# Reading a minibinder interface on a nuclear transport factor 2 family protein

A methionine on one of the target's helices lies at the heart of this site, where side chains from the binder's first and third helices meet it. The target is a nuclear transport factor 2 family protein from Bacteroidota, and its partner is a 63-residue minibinder.

Target sequence, possibly one domain of the protein: MQKLQSLLIILFIILNACSKKKPSMEEEKIKLLINECYLNGALNTMKTQEMRRGYHKDFAIFYKEGTSLQKLPLENWITMVETYKNGPDHNNGLRNFKGEIAQIDITQDAAFVKLKLYRNNTLIFTDYITLLKFEKQWQIVTKIYHSHIKNPWVL

Starting binder: DESESEEEERRRMREATEYVRAIQRVGANPDDEEALAVLRKYDDPEEREEMIHNVRKLLAKFR

All structures and binding outcomes here are computer predictions, with no measurement behind them. Each variant edits the baseline, meaning the best binder so far, and is compared with it.

## The third helix and the C-terminal tail

With leucine 58 to lysine and arginine 63 to asparagine, the binder's predicted grip loosens. In the baseline, Leu58 on the third helix rests against target Met80. The terminal Arg63 reaches among target Leu43, Phe97, Leu117 and Phe125, hydrogen bonds to Tyr38 and forms a salt bridge with Asp127. The variant cannot be placed reliably on the target. A charge beside the nonpolar methionine may be costly, but the edits are not tested separately.

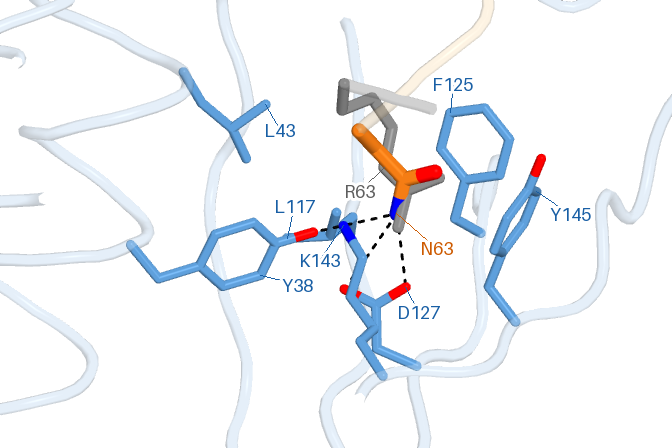
Arginine 63 to asparagine, with the old side chain gray, the new one orange and target residues, including Tyr38, Phe125 and Asp127, blue. Here and below, any dashes link polar atoms that lie close in one sampled model; the description keeps to bonds found in a majority of the models.

Lysine 57 to aspartate is predicted to be binding-neutral. Both side chains lie against target Trp153, so this third-helix contact seems not to need a positive charge. The baseline keeps its lysine.

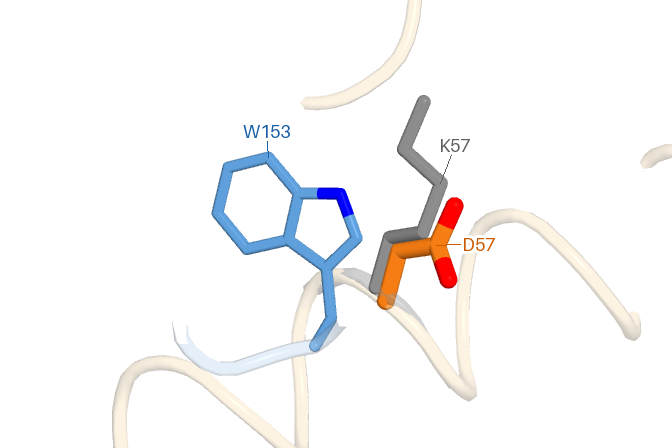
Lysine 57 to aspartate beside target Trp153.

Phenylalanine 62 to tryptophan with arginine 63 to glutamine is computed to be affinity-reducing. Binder Phe62 normally nestles among target Ile61, Tyr63, Leu72, Met80 and Tyr145, its backbone hydrogen bonded to Lys143. No dependable arrangement emerges for the variant. The larger ring may crowd that pocket, although its effect cannot be separated from that of replacing Arg63.

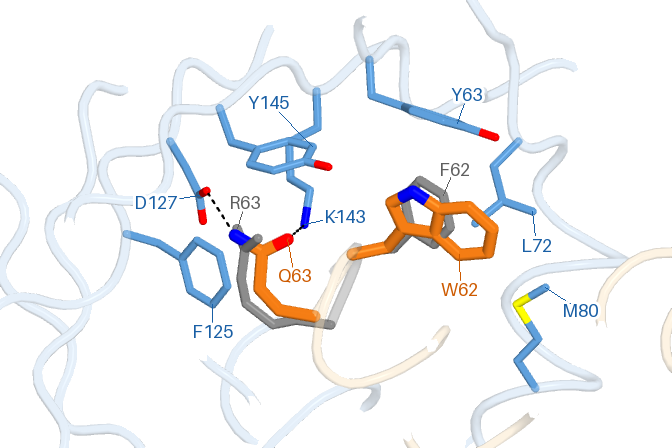
Phenylalanine 62 to tryptophan and arginine 63 to glutamine, near target Tyr63, Leu72, Met80, Asp127 and Tyr145.

Changing valine 20 to leucine and leucine 59 to phenylalanine is expected to leave a weaker binder. Val20, on the first helix, touches target Thr79 and Met80, while binder Leu59 sits against target Met80, Val81, Tyr84 and Arg95. Both edits add bulk where the proteins already meet, so crowding is plausible, but the variant's position is too uncertain to show it.

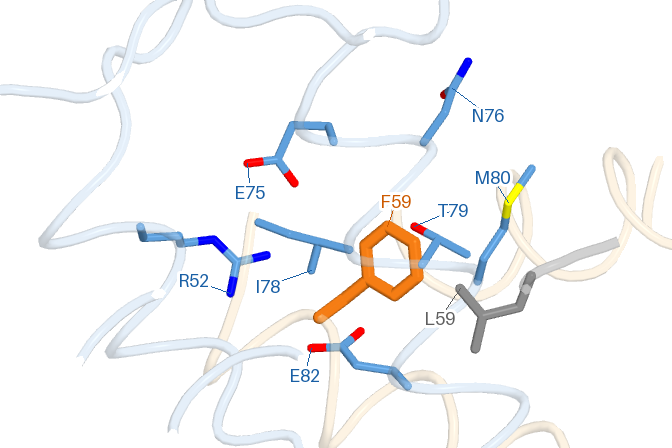
Leucine 59 to phenylalanine, overlaid on the earlier design's pose, with target residues including Asn76, Thr79 and Met80.

Judged against the baseline, glutamate 49 to methionine confers no appreciable change in modelled binding. Neither side chain makes a lasting target contact from this spot on the third helix, which probably explains the indifference.

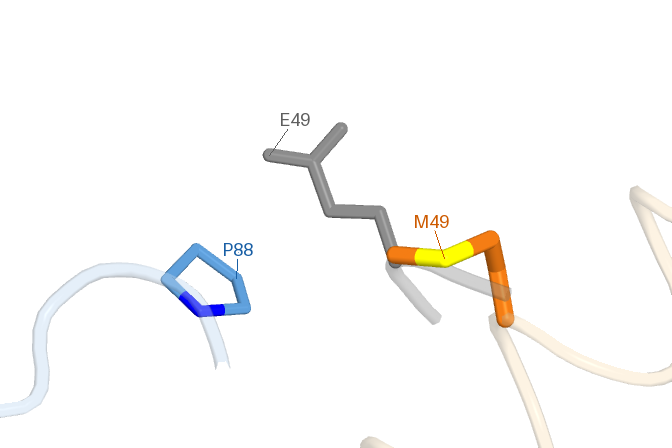
Glutamate 49 to methionine, shown with target Pro88.

Lysine 57 to methionine impairs predicted binding. The lysine leans on target Trp153, and the variant has no well-defined placement. Methionine often suits an aromatic neighbour, so the contacts do not explain this result. The starting design remains the baseline.

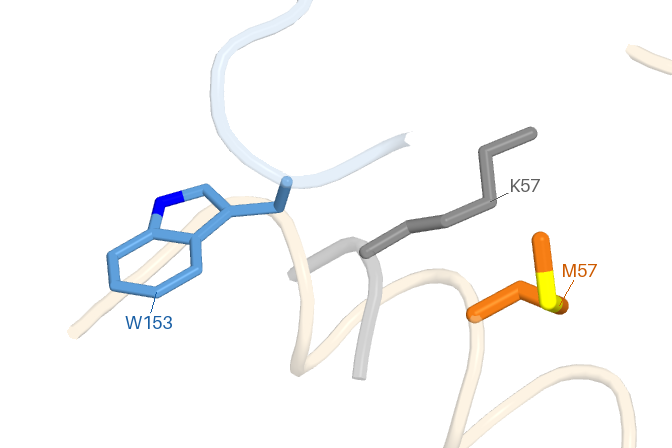
Lysine 57 to methionine beside target Trp153.

## The target's loops and the neighbouring helix

With arginine 56 to serine, the predicted grip tightens greatly. Arg56, on the third helix, lies against target Tyr84. Serine keeps that contact, adds target Asp89 and Trp153, and hydrogen bonds to Asp89. Nearby, binder His53 gains a hydrogen bond to the same aspartate, and binder Ile52 meets target Thr83. A small polar side chain probably lets the helix settle closer to the target's loop than a long arginine allows. This variant becomes the baseline.

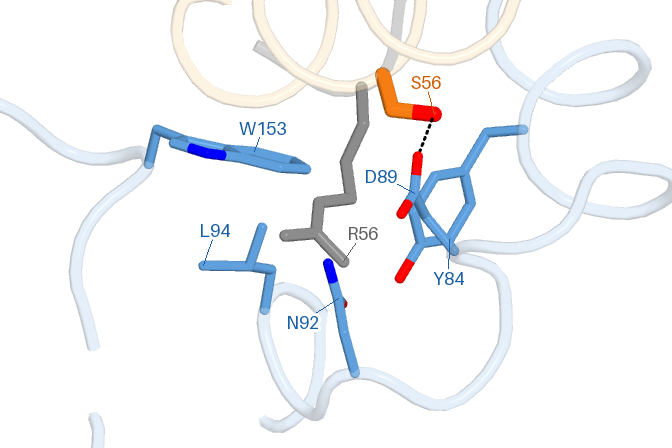
Arginine 56 to serine among target residues including Tyr84, Asp89 and Trp153.

Histidine 53 to lysine with serine 56 to arginine is a large loss for computed binding. Both baseline residues hydrogen bond to target Asp89 and touch Trp153, whereas the variant finds no convincing fit. Restoring arginine reverses the previous gain and likely accounts for much of the loss, leaving the lysine's share unknown. An acidic target residue does not automatically welcome long, positive partners.

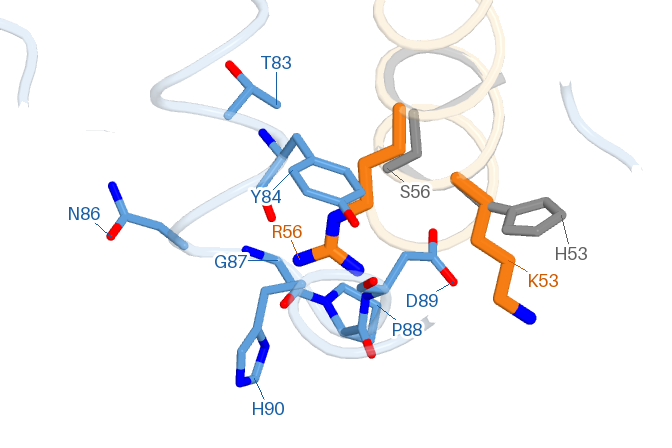
Histidine 53 to lysine and serine 56 to arginine, overlaid on the earlier design's pose, near target Tyr84, Pro88 and Asp89.

Valine 20 to leucine, now on its own, is predicted to be strongly affinity-reducing. The valine fits against target Asn76, Thr79 and Met80, and with leucine the binder cannot be positioned with confidence. Since both residues are hydrophobic, shape is the likely issue: leucine reaches farther and may hold the helices apart.

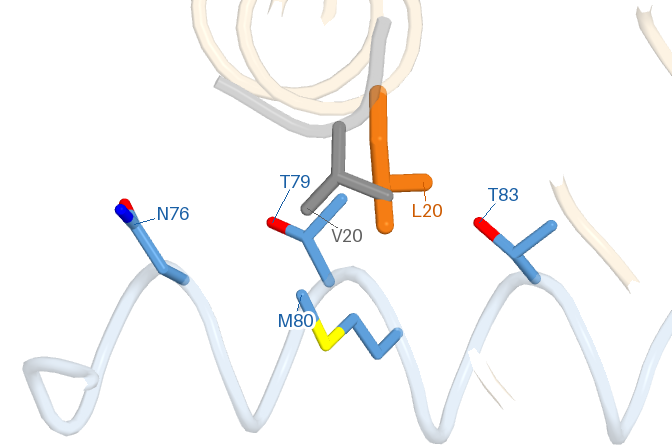
Valine 20 to leucine facing target Asn76, Thr79, Met80 and Thr83.

## The binder's C terminus and the rim of the site

Changing arginine 63 to glycine is expected to leave a stronger binder. The backbone hydrogen bonds to target Trp77 and Arg95 survive, while the side-chain contacts disappear, including the salt bridge to target Asp127. So does a close approach to the positive charge of target Lys143. Relief from that repulsion, or from the cost of burying a large charged group, may outweigh what is lost. Gly63 is carried forward.

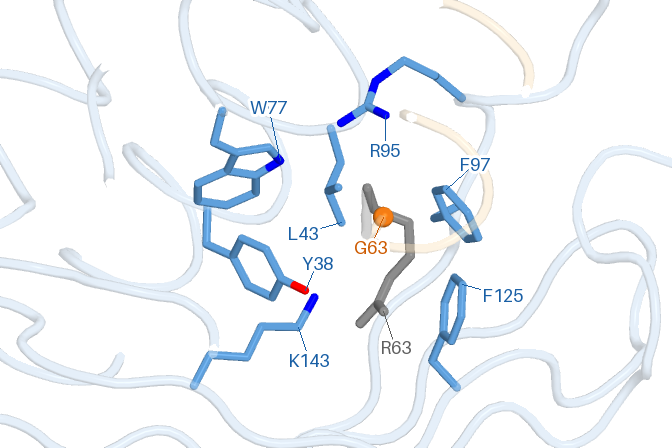
Arginine 63 to glycine, with target residues including Trp77, Arg95 and Lys143.

Against this baseline, isoleucine 52 to phenylalanine with lysine 57 to arginine leaves predicted binding about the same. The phenylalanine keeps the contact with target Thr83 and extends to Pro88, and the arginine still lies on target Trp153. Meanwhile, binder Val55 loses touch with target Met80. The gain and loss may cancel, and neither edit is kept.

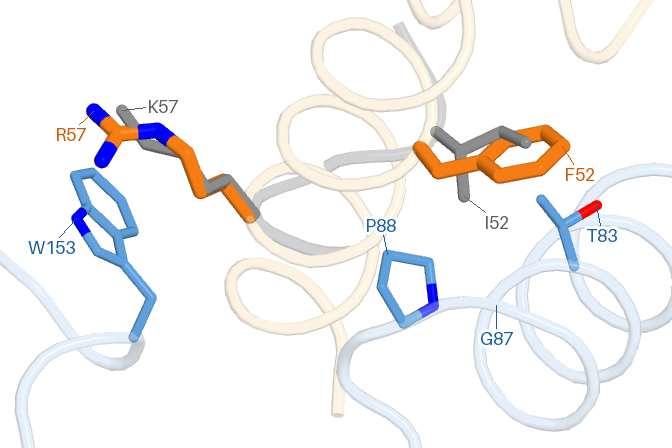
Isoleucine 52 to phenylalanine and lysine 57 to arginine, with target Thr83, Gly87, Pro88 and Trp153.

Glutamate 49 to aspartate with phenylalanine 62 to serine severely impairs modelled binding. Glu49 only grazes target Pro88, whereas binder Phe62 fills the hydrophobic pocket around target Ile61, Tyr63 and Leu72. The variant yields no trustworthy complex. Emptying that pocket is the likelier cause, though the pair does not isolate it.

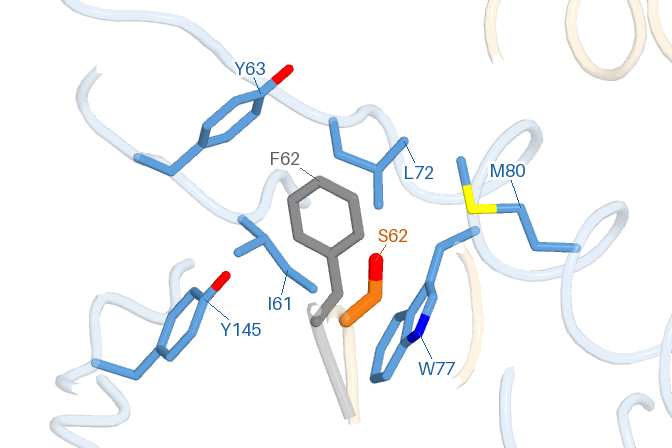
Phenylalanine 62 to serine, overlaid on the earlier design's pose, among target residues including Ile61, Tyr63, Leu72 and Tyr145.

With aspartate 43 to glutamate, the predicted grip neither tightens nor loosens. This second-helix position has no persistent target contact with either acid, so the extra length presumably has nothing to act on. The baseline stands.

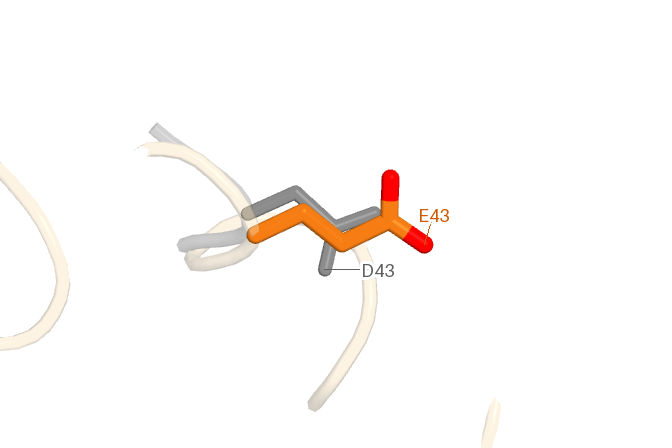
Aspartate 43 to glutamate, with no target residue near enough to draw.

## Along the target's Met80 helix

Valine 20 to glutamine is a predicted loss for binding. Glutamine hydrogen bonds to target Thr83 and the backbone of Thr79, and it touches Met80 and Thr83, but it gives up valine's packing against Asn76 and Thr79. New hydrogen bonds need not repay the cost of removing a polar group from water. Together with the leucine result, this suggests a position suited to a compact, nonpolar residue.

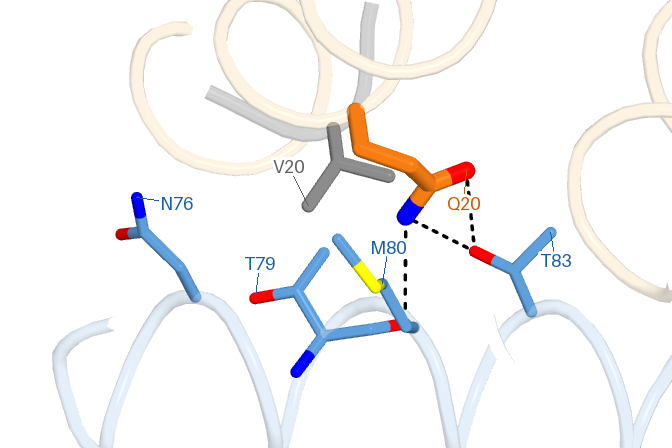
Valine 20 to glutamine facing target Asn76, Thr79, Met80 and Thr83.

Arginine 21 to aspartate is computed to be affinity-neutral. The first-helix arginine merely brushes target Asn76, and the aspartate hydrogen bonds to it. Water may compete well for such a bond at the edge of an interface. Arg21 stays.

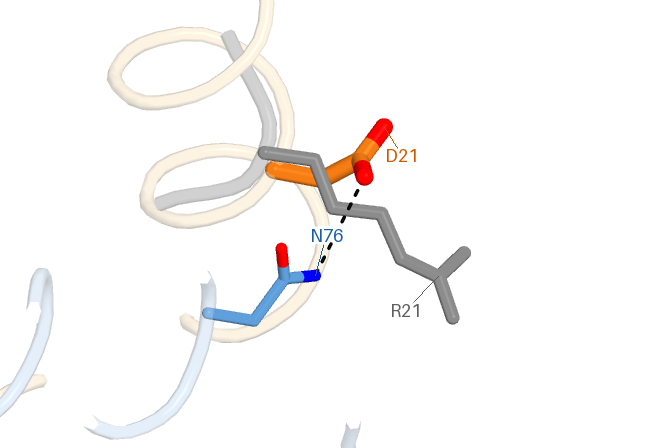
Arginine 21 to aspartate beside target Asn76.

Changing glutamine 24 to asparagine and glycine 27 to arginine is expected to leave a stronger binder. Gln24 simply rests on target Glu75, while the shorter asparagine hydrogen bonds to that residue's backbone and to target Asn76 and Thr79. Where glycine makes no regular contact, binder Arg27 hydrogen bonds to target Thr79 and forms a salt bridge with Glu82. Binder His53 also picks up packing against target Trp153. This polar network plausibly secures the first helix, though neither edit can take the credit alone. Both enter the baseline.

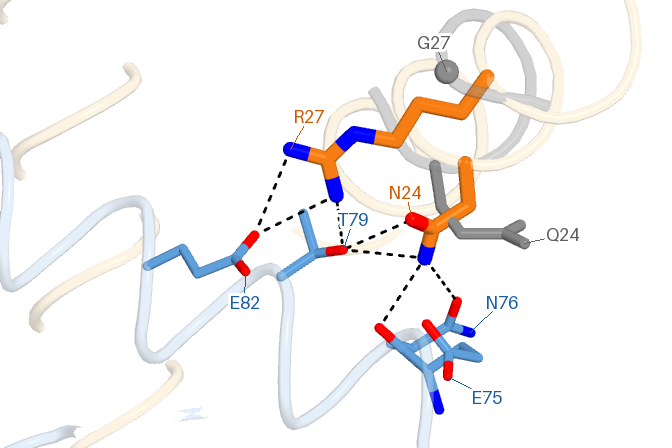
Glutamine 24 to asparagine and glycine 27 to arginine, facing target Glu75, Asn76, Thr79 and Glu82.

Judged against that baseline, asparagine 24 to serine with leucine 59 to phenylalanine confers diminished predicted binding. Serine keeps asparagine's hydrogen-bond partners, and phenylalanine adds target Trp77 to leucine's contacts. Elsewhere, binder Phe62 also meets Trp77, and the backbone of binder Gly63 trades its bond to Trp77 for one to target Lys143. Binder Glu49 and Val55 lose target Pro88 and Met80, respectively. These shifts suggest that the larger ring displaces the third helix, but the serine may contribute too. Neither edit is kept.

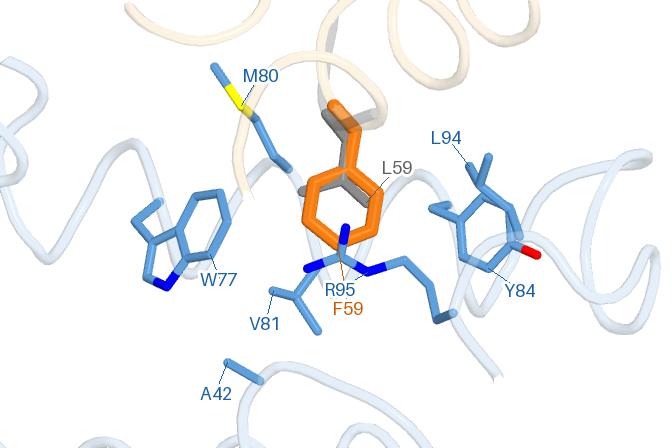
Leucine 59 to phenylalanine among target residues including Trp77, Met80, Val81, Tyr84 and Arg95.

## The whole interface

The best design carries glutamine 24 to asparagine, glycine 27 to arginine, arginine 56 to serine and arginine 63 to glycine. Its complex is modelled confidently, and it is predicted to bind far better than the start.

Final binder: DESESEEEERRRMREATEYVRAINRVRANPDDEEALAVLRKYDDPEEREEMIHNVSKLLAKFG

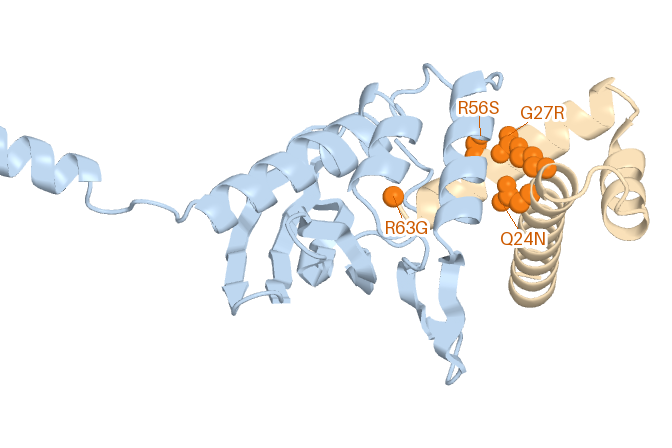
The final complex, with the target pale blue, the binder pale orange and side chains that differ from the start as orange spheres.

The predictions favor a closely fitted hydrophobic centre: compact Val20 and aliphatic Val55, Leu58 and Leu59 on the binder surround target Met80, while binder Phe62 occupies the adjacent pocket. Around that centre, they favor a small Ser56 and a hydrogen-bonding His53 facing target Asp89, and the binder pair Asn24 and Arg27 along the target helix from Glu75 to Glu82. At binder position 63, glycine's backbone hydrogen bonds appear sufficient.

Binder positions 21, 43 and 49 tolerate the single edits tried, and position 57 accepts either charge but fares worse with methionine. The predictions argue against longer side chains at binder position 20 and arginine at 56. On the less certain evidence of paired edits, they also discourage a charge at 58, an aromatic ring at 59, and either enlarging or removing the ring at 62.